Q: The target is an Aliivibrio outer membrane protein beta-barrel domain-containing protein: MRQLYLLLTILFSISAHADKSGYYITTNIENSSVTFLGSQTDLDGGYNIKGGYDFPISDTFYMSVELEYNNMGRFDFDWRNKNQYATSHVDAHFFGANLKYRAYMFESDFFITSMFGYGYYYLDMDVDFYLEDGQLGYIGKGSQSESALGLSYGFEAGYDLSKHITLTAGHNIARAIMDGIGYDFGTTYVGLTYNF

The starting minibinder is: MKLIFLFFLLAELLENIDDPEVAEEKAEEILELLKKKGVFSDEELEEKIKKALKKLLKIVKNGKDGSIDEEDVEEVAEILFEAFYEVIQSSN

The two are predicted to dock like this:
Amino acid sequence: MRQLYLLLTILFSISAHADKSGYYITTNIENSSVTFLGSQTDLDGGYNIKGGYDFPISDTFYMSVELEYNNMGRFDFDWRNKNQYATSHVDAHFFGANLKYRAYMFESDFFITSMFGYGYYYLDMDVDFYLEDGQLGYIGKGSQSESALGLSYGFEAGYDLSKHITLTAGHNIARAIMDGIGYDFGTTYVGLTYNF
Amino acid sequence: MKLIFLFFLLAELLENIDDPEVAEEKAEEILELLKKKGVFSDEELEEKIKKALKKLLKIVKNGKDGSIDEEDVEEVAEILFEAFYEVIQSSN
């Protein structure tokens, strides 16, 4: 009987500690924008997938290390001049890592997270060129790809719906690091986390 | 990112050509960007775009007391379109 009590005490302690630490996977839907020289454009159809590990610091504070793939979405623009047309779309992506610091609000499953991220931002442009309105004027197509390293900072609010399911919403800002020129990204998101 | 955003900014400038104050501001911002050394690896393209933008800025400034001459704007935009087409084709 004493040995069973000790075993149950150990199992309870391990289980309680492990409920908020461990591996996780997150998916979000998002609305992103990019700003360059005061011109801001919204990106459509964004989502991300993240995977990481939660480390307990205390009962209230957790740290996470995570990897992220972000399909930030697409924006379109056109060139129209007399009989010269170009139709363009630009897809934005991010791949990198985040460090997160999560703090639970007093006596609840509600938390606030601050985040720092680092990785690669990729832009892919496809363009079609025309000398007349319509398909008969088509003269060619091309593509351009550009990338930059960037830093990000963000805030997230979340709620643990269960020991396995967490609801999150947040906002992230980023700046791509290039010599003499900056690109700013802003992302608002909502998503779910599965905690293993 | 520089070439993609330059093409986008020039397209946006042309969409706003009917507002001379907005067009002047945007053209000046793009020219300031192009003054920075090493913005593009293609110096010929960069100089061609600078010349076209300087011409466009003159057209906008001369048109502030009246309407902007659409034929002059179209001529500059044609030069810019051809420059981007050539660069994108040679890169692909």
């Amino acid at each position: 009987m004493r040995q069973l009590y000790l075993l149950l005490t150990i199992l309870f302690s391990i289980s309680a500690h492990a409920d908020k630490s461990g591996y996780y996977i997150t998916t979000n839907i998002e609305n992103s924008s990019v700003t360059f020289l005061g011109s801001q454009t919204d990106l459509d159809g964004g989502y991300n997938i993240k995977g990481g590990y939660d480390f307990p610091i205390s009962d209230t504070f957790y740290m996470s290390v995570e990897l992220e793939y972000n399909n930030m979405g697409r924006f379109d623009f056109d060139w129209r001049n007399k009989n010269q047309y170009a139709t363009s779309h630009v897809d934005a992506h991010f791949f990198g890592a985040n460090l997160k610091y999560r703090a639970y609000m007093f006596e609840s499953d509600f938390f606030i997270t601050s985040m720092f991220g680092y990785g690669y931002y990729y832009l892919d442009m496809d363009v079609d060129f025309y000398l007349e309105d319509g398909q008969l004027g088509y003269i060619g197509k091309g593509s351009q790809s550009e990338s930059a390293l960037g830093l990000s900072y963000g805030f997230e609010a979340g709620y643990d719906l269960s020991k396995h399911i967490t609801l999150t919403a947040g906002h992230n800002i980023a700046r791509a690091i290039m010599d003499g020129i900056g690109y700013d990204f802003g992302t608002t998101y909502v998503g779910l986390t599965y905690n293993f | 990112m520089k070439l993609i955003f330059l093409f986008f900014l020039l397209a946006e400038l042309l969409e706003n050509i009917d507002d001379p104050e907005v067009a002047e501001e945007k053209a000046e911002e793009i020219l300031e960007l192009l003054k920075k050394k090493g913005v593009f690896s293609d110096e010929e393209l960069e100089e061609k775009i600078k010349k076209a933008l300087k011409k466009l800025l003159k057209i906008v400034k001369n048109g502030k007391d009246g309407s902007i001459d659409e034929e002059d704007v179209e001529e500059v935009a044609e030069i810019l379109f051809e420059a981007f087409y050539e660069v994108i084709q040679s890169s692909n």

A: All structures and outcomes here are computed predictions, untested by experiment.

Q: Binder Leu10, Ala77 and Asn92 touch target Trp79, Asn81 and Gly142/Ser143, respectively. How does L10M+A77L+N92Q affect the bound state?

A: It is predicted to be destabilised. Leu77 reaches target Trp79, but Met10 loses steady contact, and Gln92 bonds to Ser143's backbone but no longer its side chain. No single change can be blamed.

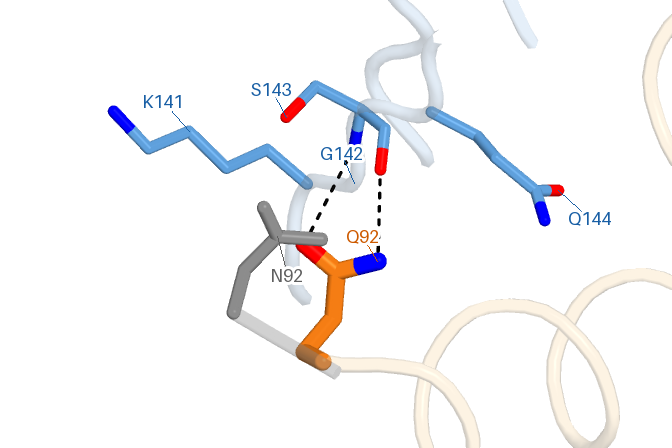
N92Q near target Gly142 and Ser143, with the old side chain gray, the new one orange and target residues blue. The close-ups each come from a single predicted structure, whose polar contacts are dashed; the text follows the consensus of the predictions, so the two can differ.

Q: Binder Phe8 lies against target Thr41, Phe75 and Phe77, and binder Glu78 against Gln84. What does F8K+E78Q do to the interaction?

A: It tightens the modelled interaction, making this the parent sequence. Both positions keep their partners, and Lys8 adds a hydrogen bond to target Thr41. Lysine's long stem and polar tip may suit this partly aromatic, partly polar patch, though E78Q could contribute.

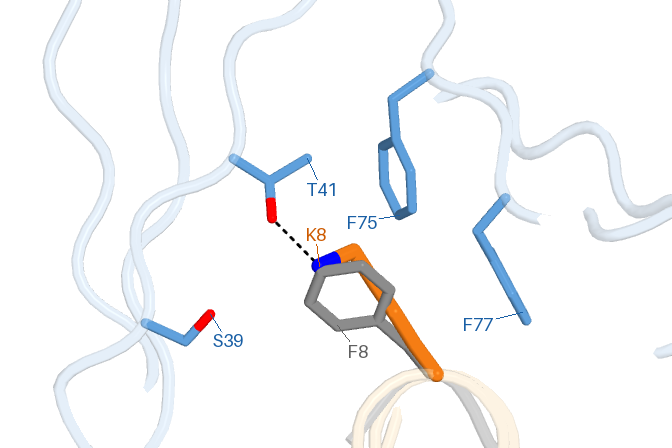
F8K beside target Thr41, Phe75 and Phe77.

Q: Binder Met1 touches target Leu123, Tyr183 and Phe185, binder Leu3 touches Gln144, and both backbones bond to Glu146. Is binding stronger or weaker with M1S+L3R?

A: Weaker, by prediction. Arg3 keeps only the backbone bond, and Ser1 just grazes target Glu146. Lost hydrophobic packing is a plausible cause.

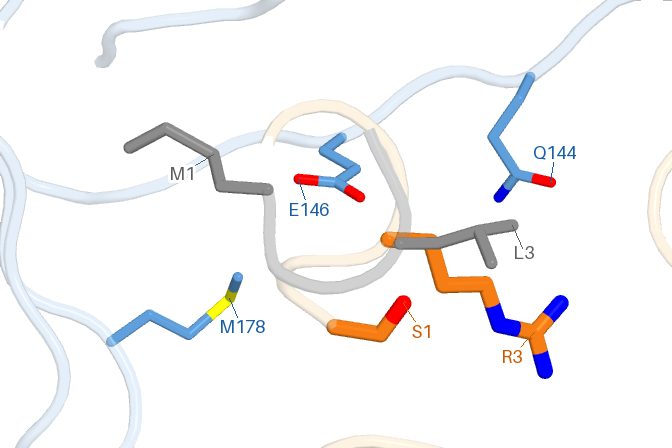
M1S+L3R near target Gln144 and Glu146, with the old binder laid onto the new pose.

Q: Binder Ala77 meets target Asn81, while binder Phe81 sits among target Trp79, Gln84, Tyr85 and Phe129. Does A77R+F81V reduce affinity?

A: Yes, predicted affinity falls sharply. Arg77 hardly engages, Val81 reaches only target Trp79 and Asn81, and binder Phe7, Leu10 and Leu80 lose Trp79. Valine is probably too short to span this aromatic cluster.

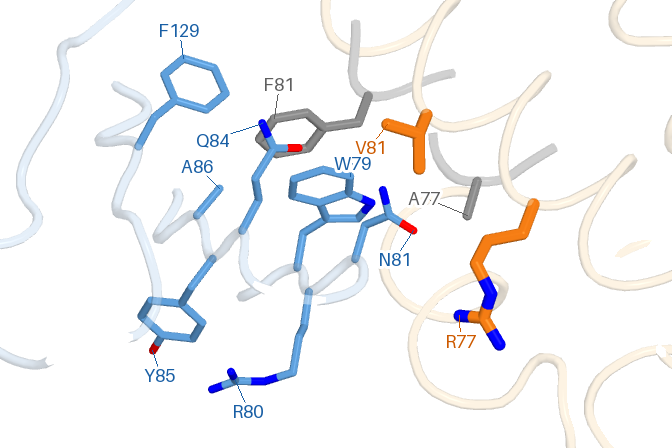
A77R+F81V near target Trp79, Asn81 and Phe129.

Q: Binder Tyr85 rests on target Phe129 and Ile139, alongside binder Phe81's cluster. How does F81E+Y85N bind compared with the parent sequence?

A: Far more weakly in the prediction, with no reliable placement on the target. Polar groups are likely poor substitutes for two rings covering a hydrophobic surface.

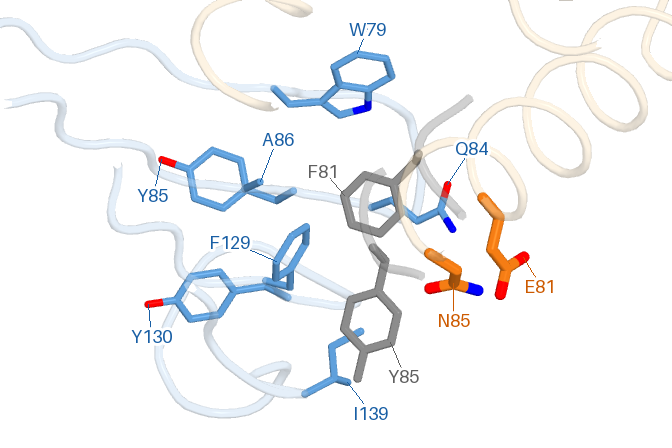
F81E+Y85N laid onto the earlier pose, near target Trp79, Phe129 and Ile139.

Q: Binder Lys2 touches target Met178 and Ile181, forms a salt bridge with Asp179, and bonds through its backbone to Glu146 and Tyr183. Binder Asn92 still meets Gly142 and Ser143. What is the impact of K2P+N92Q on the bound state?

A: It is predicted to be stabilised, and this becomes the parent sequence. Pro2 gives up those polar bonds and nestles against target Phe36, Met178, Ile181 and Tyr183, while binder Met1 shifts to Asp179 and Ile181. Gln92 behaves as before. Proline's rigid, nonpolar ring may suit this hydrophobic patch, although its effect is not isolated.

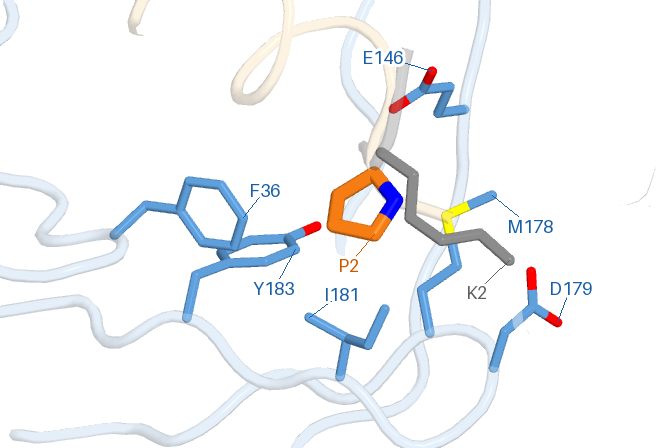
K2P among target Phe36, Met178, Ile181 and Tyr183.

Q: Binder Lys8 bonds to target Thr41 and lies along Phe75 and Phe77, and binder Phe81 occupies the Trp79/Phe129 cluster. What does K8V+F81V do to the interaction?

A: It greatly loosens the predicted interaction, leaving no dependable pose. Shortening both side chains presumably removes support from two helices at once.

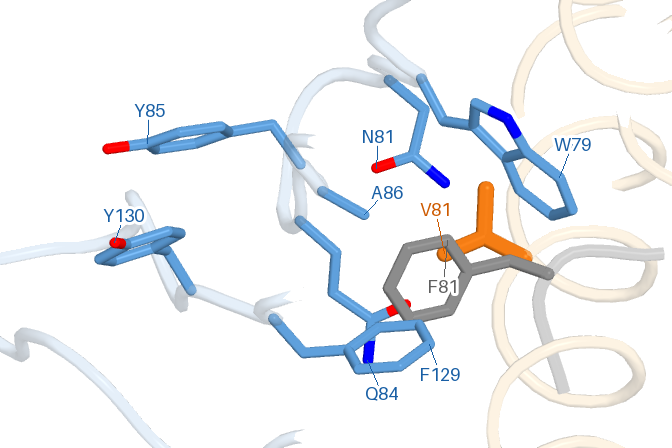
F81V near target Trp79, Tyr85 and Phe129.

Q: Binder Leu3's backbone bonds to target Glu146, and binder Gln92 contacts Gly142 and Ser143. Stronger or weaker with L3G+Q92E?

A: Much weaker, as modelled. Gly3 keeps its bond, but Glu92 only brushes target Ser143. Glycine may unsettle the first helix, or the added charge may be unwelcome; the contacts alone hardly explain so large a drop.

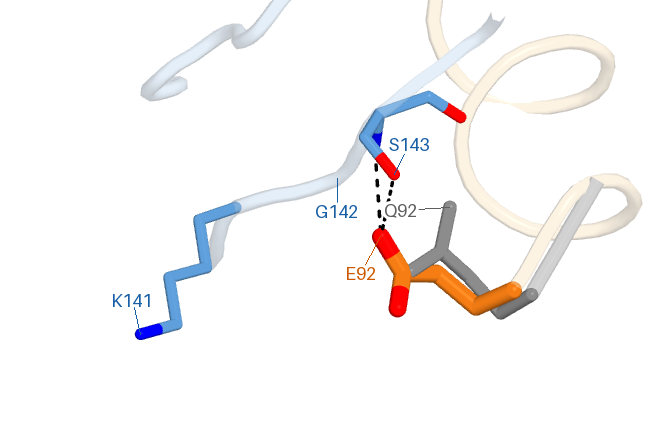
Q92E near target Lys141, Gly142 and Ser143.

Q: Binder Pro2 covers target Phe36, Met178, Ile181 and Tyr183, and binder Glu12 hydrogen-bonds to target Ser39. Does P2I+E12S reduce affinity?

A: Yes, computed affinity drops steeply. Ile2 leaves the patch, Ser12 has no lasting partner, and the backbones of binder Leu3 and Ile4 release target Glu146. Proline's shape may matter beyond its hydrophobicity, though the lost Ser39 bond could also count.

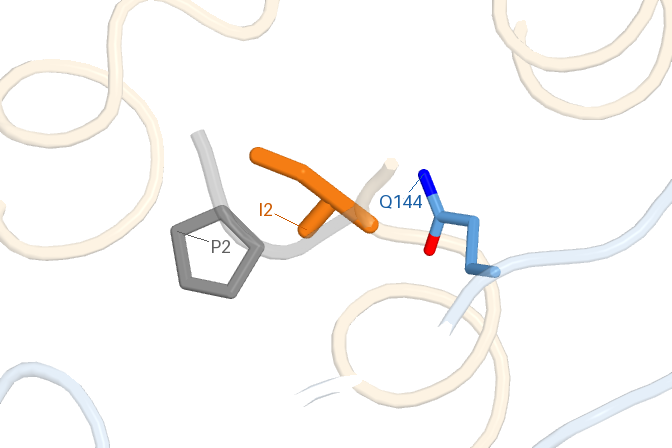
P2I near target Gln144, with the old binder laid onto the new pose.

Q: Binder Ala11 and Phe81 both touch target Trp79, and binder Glu74 bonds to target Lys82's backbone. How does A11L+E74N+F81V compare with the parent sequence?

A: It is expected to bind far more weakly. Leu11 adds target Phe77, but Asn74 disengages, Val81 keeps only Trp79, and binder Phe7, Leu10 and Leu14 lose that tryptophan. F81V recurs in large losses, suggesting the ring matters, though it never appears alone.

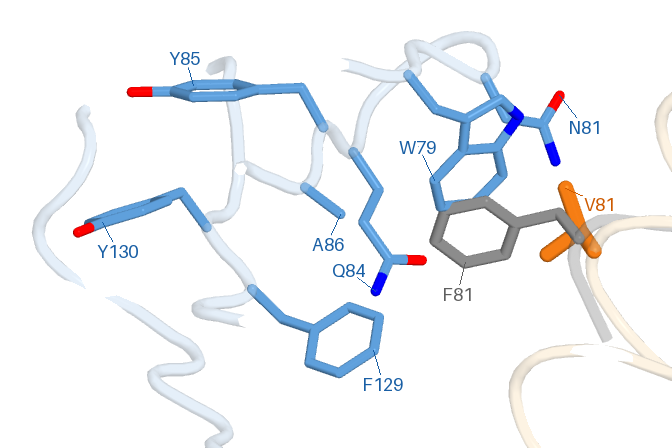
F81V beside target Trp79, Gln84 and Phe129.

Q: Binder Met1 contacts target Asp179 and Ile181, binder Gln78 skims Asn81 and Gln84, and binder Ile88 touches Val127, Phe129 and Gly142. How does M1S+Q78E+I88F affect the bound state?

A: It is essentially unaltered in the prediction, so the parent sequence stays. Phe88 adds target Met125, Gln144 and a backbone bond with Ser143, and Glu78 rests on Gln84. Ser1 makes only glancing contacts, and binder Glu12 loses target Ser39. Gains and losses may cancel.

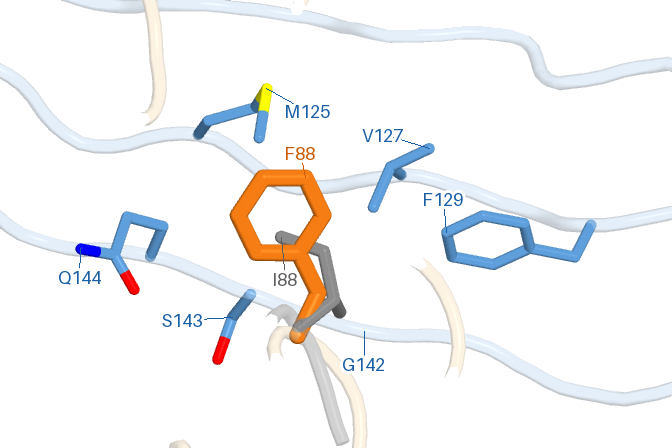
I88F among target Met125, Val127, Phe129 and Gln144.

Q: Binder Ile4 fits against target Val90, Leu123, Met125, Gln144 and Glu146, and binder Ala77 against Asn81. What does I4L+A77M do to the interaction?

A: It loosens the modelled interaction severely. Met77 reaches target Trp79, but Leu4 retains only Val90 and Met125, and binder positions 3 and 4 lose their backbone bonds to Glu146. The site may need isoleucine's particular branching, or extra bulk at 77 may displace the binder.

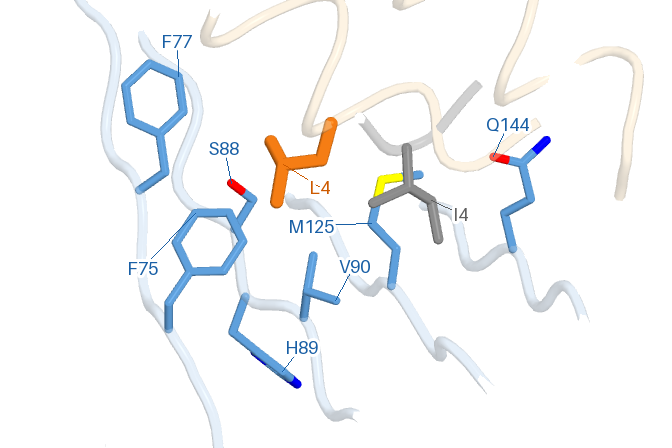
I4L near target Val90, Met125 and Gln144.

Q: Binder Met1 contacts target Asp179 and Ile181, and binder Phe7 leans on Trp79. Stronger or weaker with M1V+F7M?

A: The prediction is weaker. Both replacements keep those partners, so the cause is unclear. Binder Leu80 does lose target Trp79, hinting that Phe7's ring helps organise the packing there.

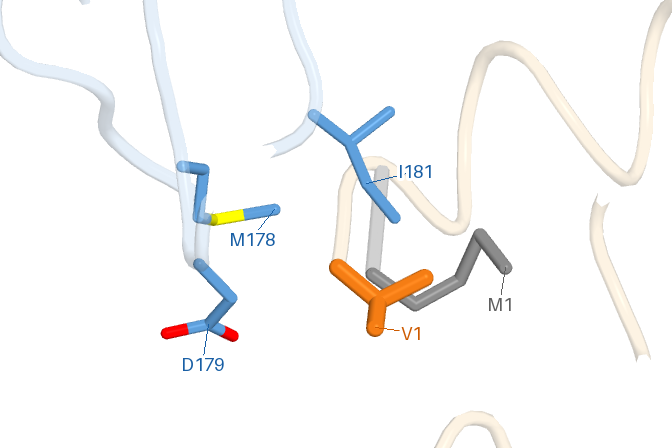
M1V near target Met178, Asp179 and Ile181.

Q: Binder Phe5 touches target Val34, Phe36, Phe75, Leu123 and Tyr183, and binder Phe84 touches Phe77, Trp79, Met125, Val127 and Phe129. Binder Glu82 has no steady partner. Does F5M+E82H+F84K reduce affinity?

A: Yes, predicted affinity falls greatly, and no trustworthy pose emerges. Two well-surrounded rings disappear together, and burying a lysine charge among hydrophobic residues is probably costly.

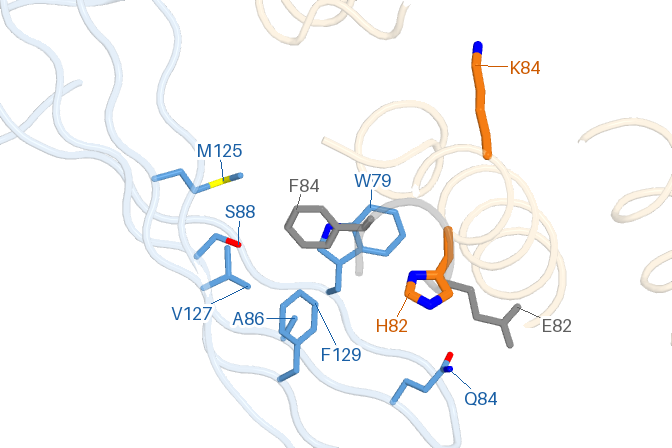
E82H+F84K laid onto the earlier pose, near target Trp79, Met125, Val127 and Phe129.

Q: Binder Leu9 touches target Phe36 and Leu37, binder Asn62 has no regular contact, and binder Ile88 meets Val127, Phe129 and Gly142. How does L9I+N62A+I88F bind compared with the parent sequence?

A: More tightly, by prediction, and it becomes the parent sequence. Ile9 keeps only target Phe36, and Ala62 stays uninvolved. Phe88 again adds Met125, Gln144 and the Ser143 backbone bond, while binder Lys8 gains a bond to Ser39 and binder Glu74 to Asn83. The ring plausibly covers the strands better than isoleucine, though the earlier tie suggests its companions matter.

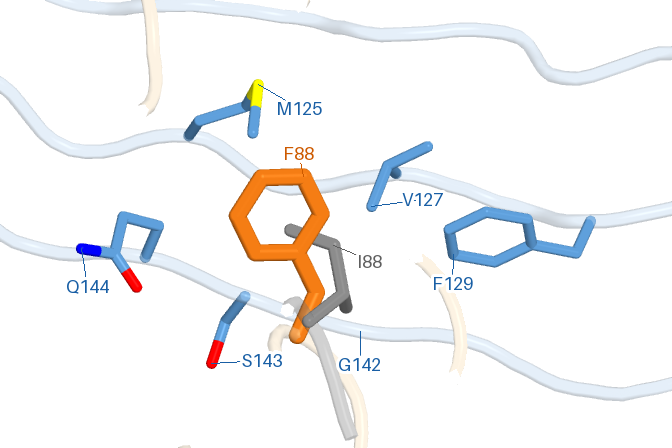
I88F against target Met125, Val127, Phe129 and Ser143.

Q: Binder Phe5 still fills the patch around target Phe36 and Tyr183, and binder Ala77 meets Asn81. What is the impact of F5G+A77L on the bound state?

A: It is predicted to be heavily destabilised. Leu77 reaches target Trp79 and Gln84, but Gly5 scarcely touches the patch, and binder Pro2 loses Met178 and Tyr183. Removing the ring probably leaves a gap that also unseats its neighbours.

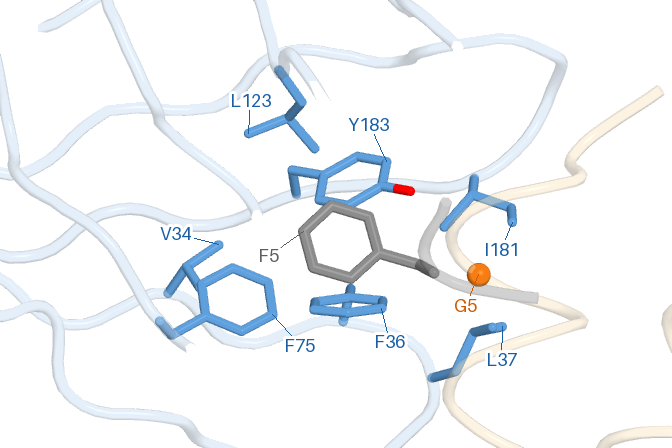
F5G near target Val34, Phe36, Leu123 and Tyr183.

Q: Binder Glu29 rests on target Leu37, near binder Phe5's patch. What does F5G+E29A do to the interaction?

A: It loosens the computed interaction. Gly5 again leaves the patch mostly bare, and Ala29 hardly reaches target Leu37. The shared F5G is the likely culprit, and this milder loss suggests that A77L adds harm of its own.

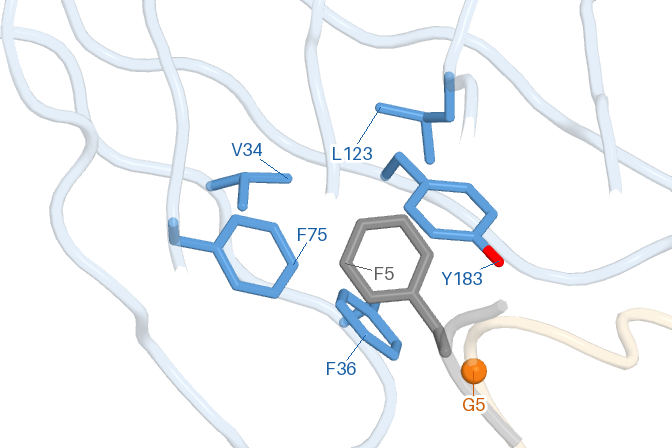
F5G near target Phe36, Phe75 and Tyr183.

Q: Which design is best overall?

A: The one carrying K2P+F8K+L9I+N62A+E78Q+I88F+N92Q, predicted to bind far better than the start, with a confidently modelled interface: MPLIFLFKILAELLENIDDPEVAEEKAEEILELLKKKGVFSDEELEEKIKKALKKLLKIVKAGKDGSIDEEDVEEVAQILFEAFYEVFQSSQ

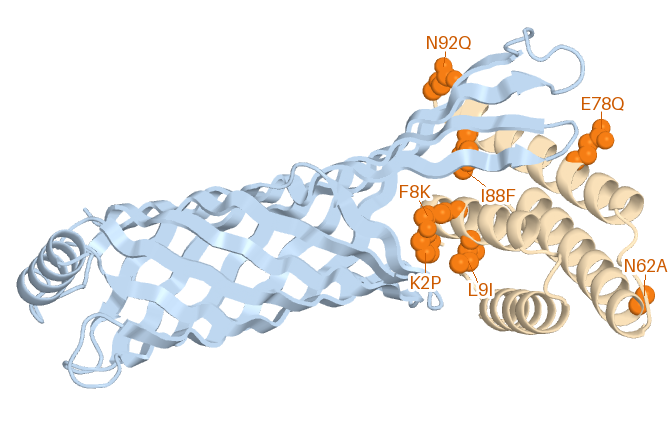
The whole final complex, with the target pale blue, the binder pale orange and side chains that differ from the start as orange spheres.

Q: What does this target want from a binder?

A: The predictions favor two helices covering its hydrophobic strand surface, though individual preferences are inferred from combined changes. On the binder's first helix, Ile4 fits target Val90, Leu123 and Met125, and Phe5 covers Phe36 and Tyr183. Rigid Pro2 sits just ahead, with the backbone at 3 and 4 bonding to target Glu146. Long polar side chains, binder Lys8 and Glu12, suit target Thr41 and Ser39.

On the fourth helix, the predictions favor aromatic rings at binder 81, 84, 85 and probably 88, spread across target Trp79, Met125, Val127, Phe129 and Ile139, with binder Phe7 helping to enclose Trp79. They disfavor shrinking these rings or making them charged, putting glycine in the first helix, and enlarging binder Ala77, which accompanies a loss each time despite sometimes adding contacts.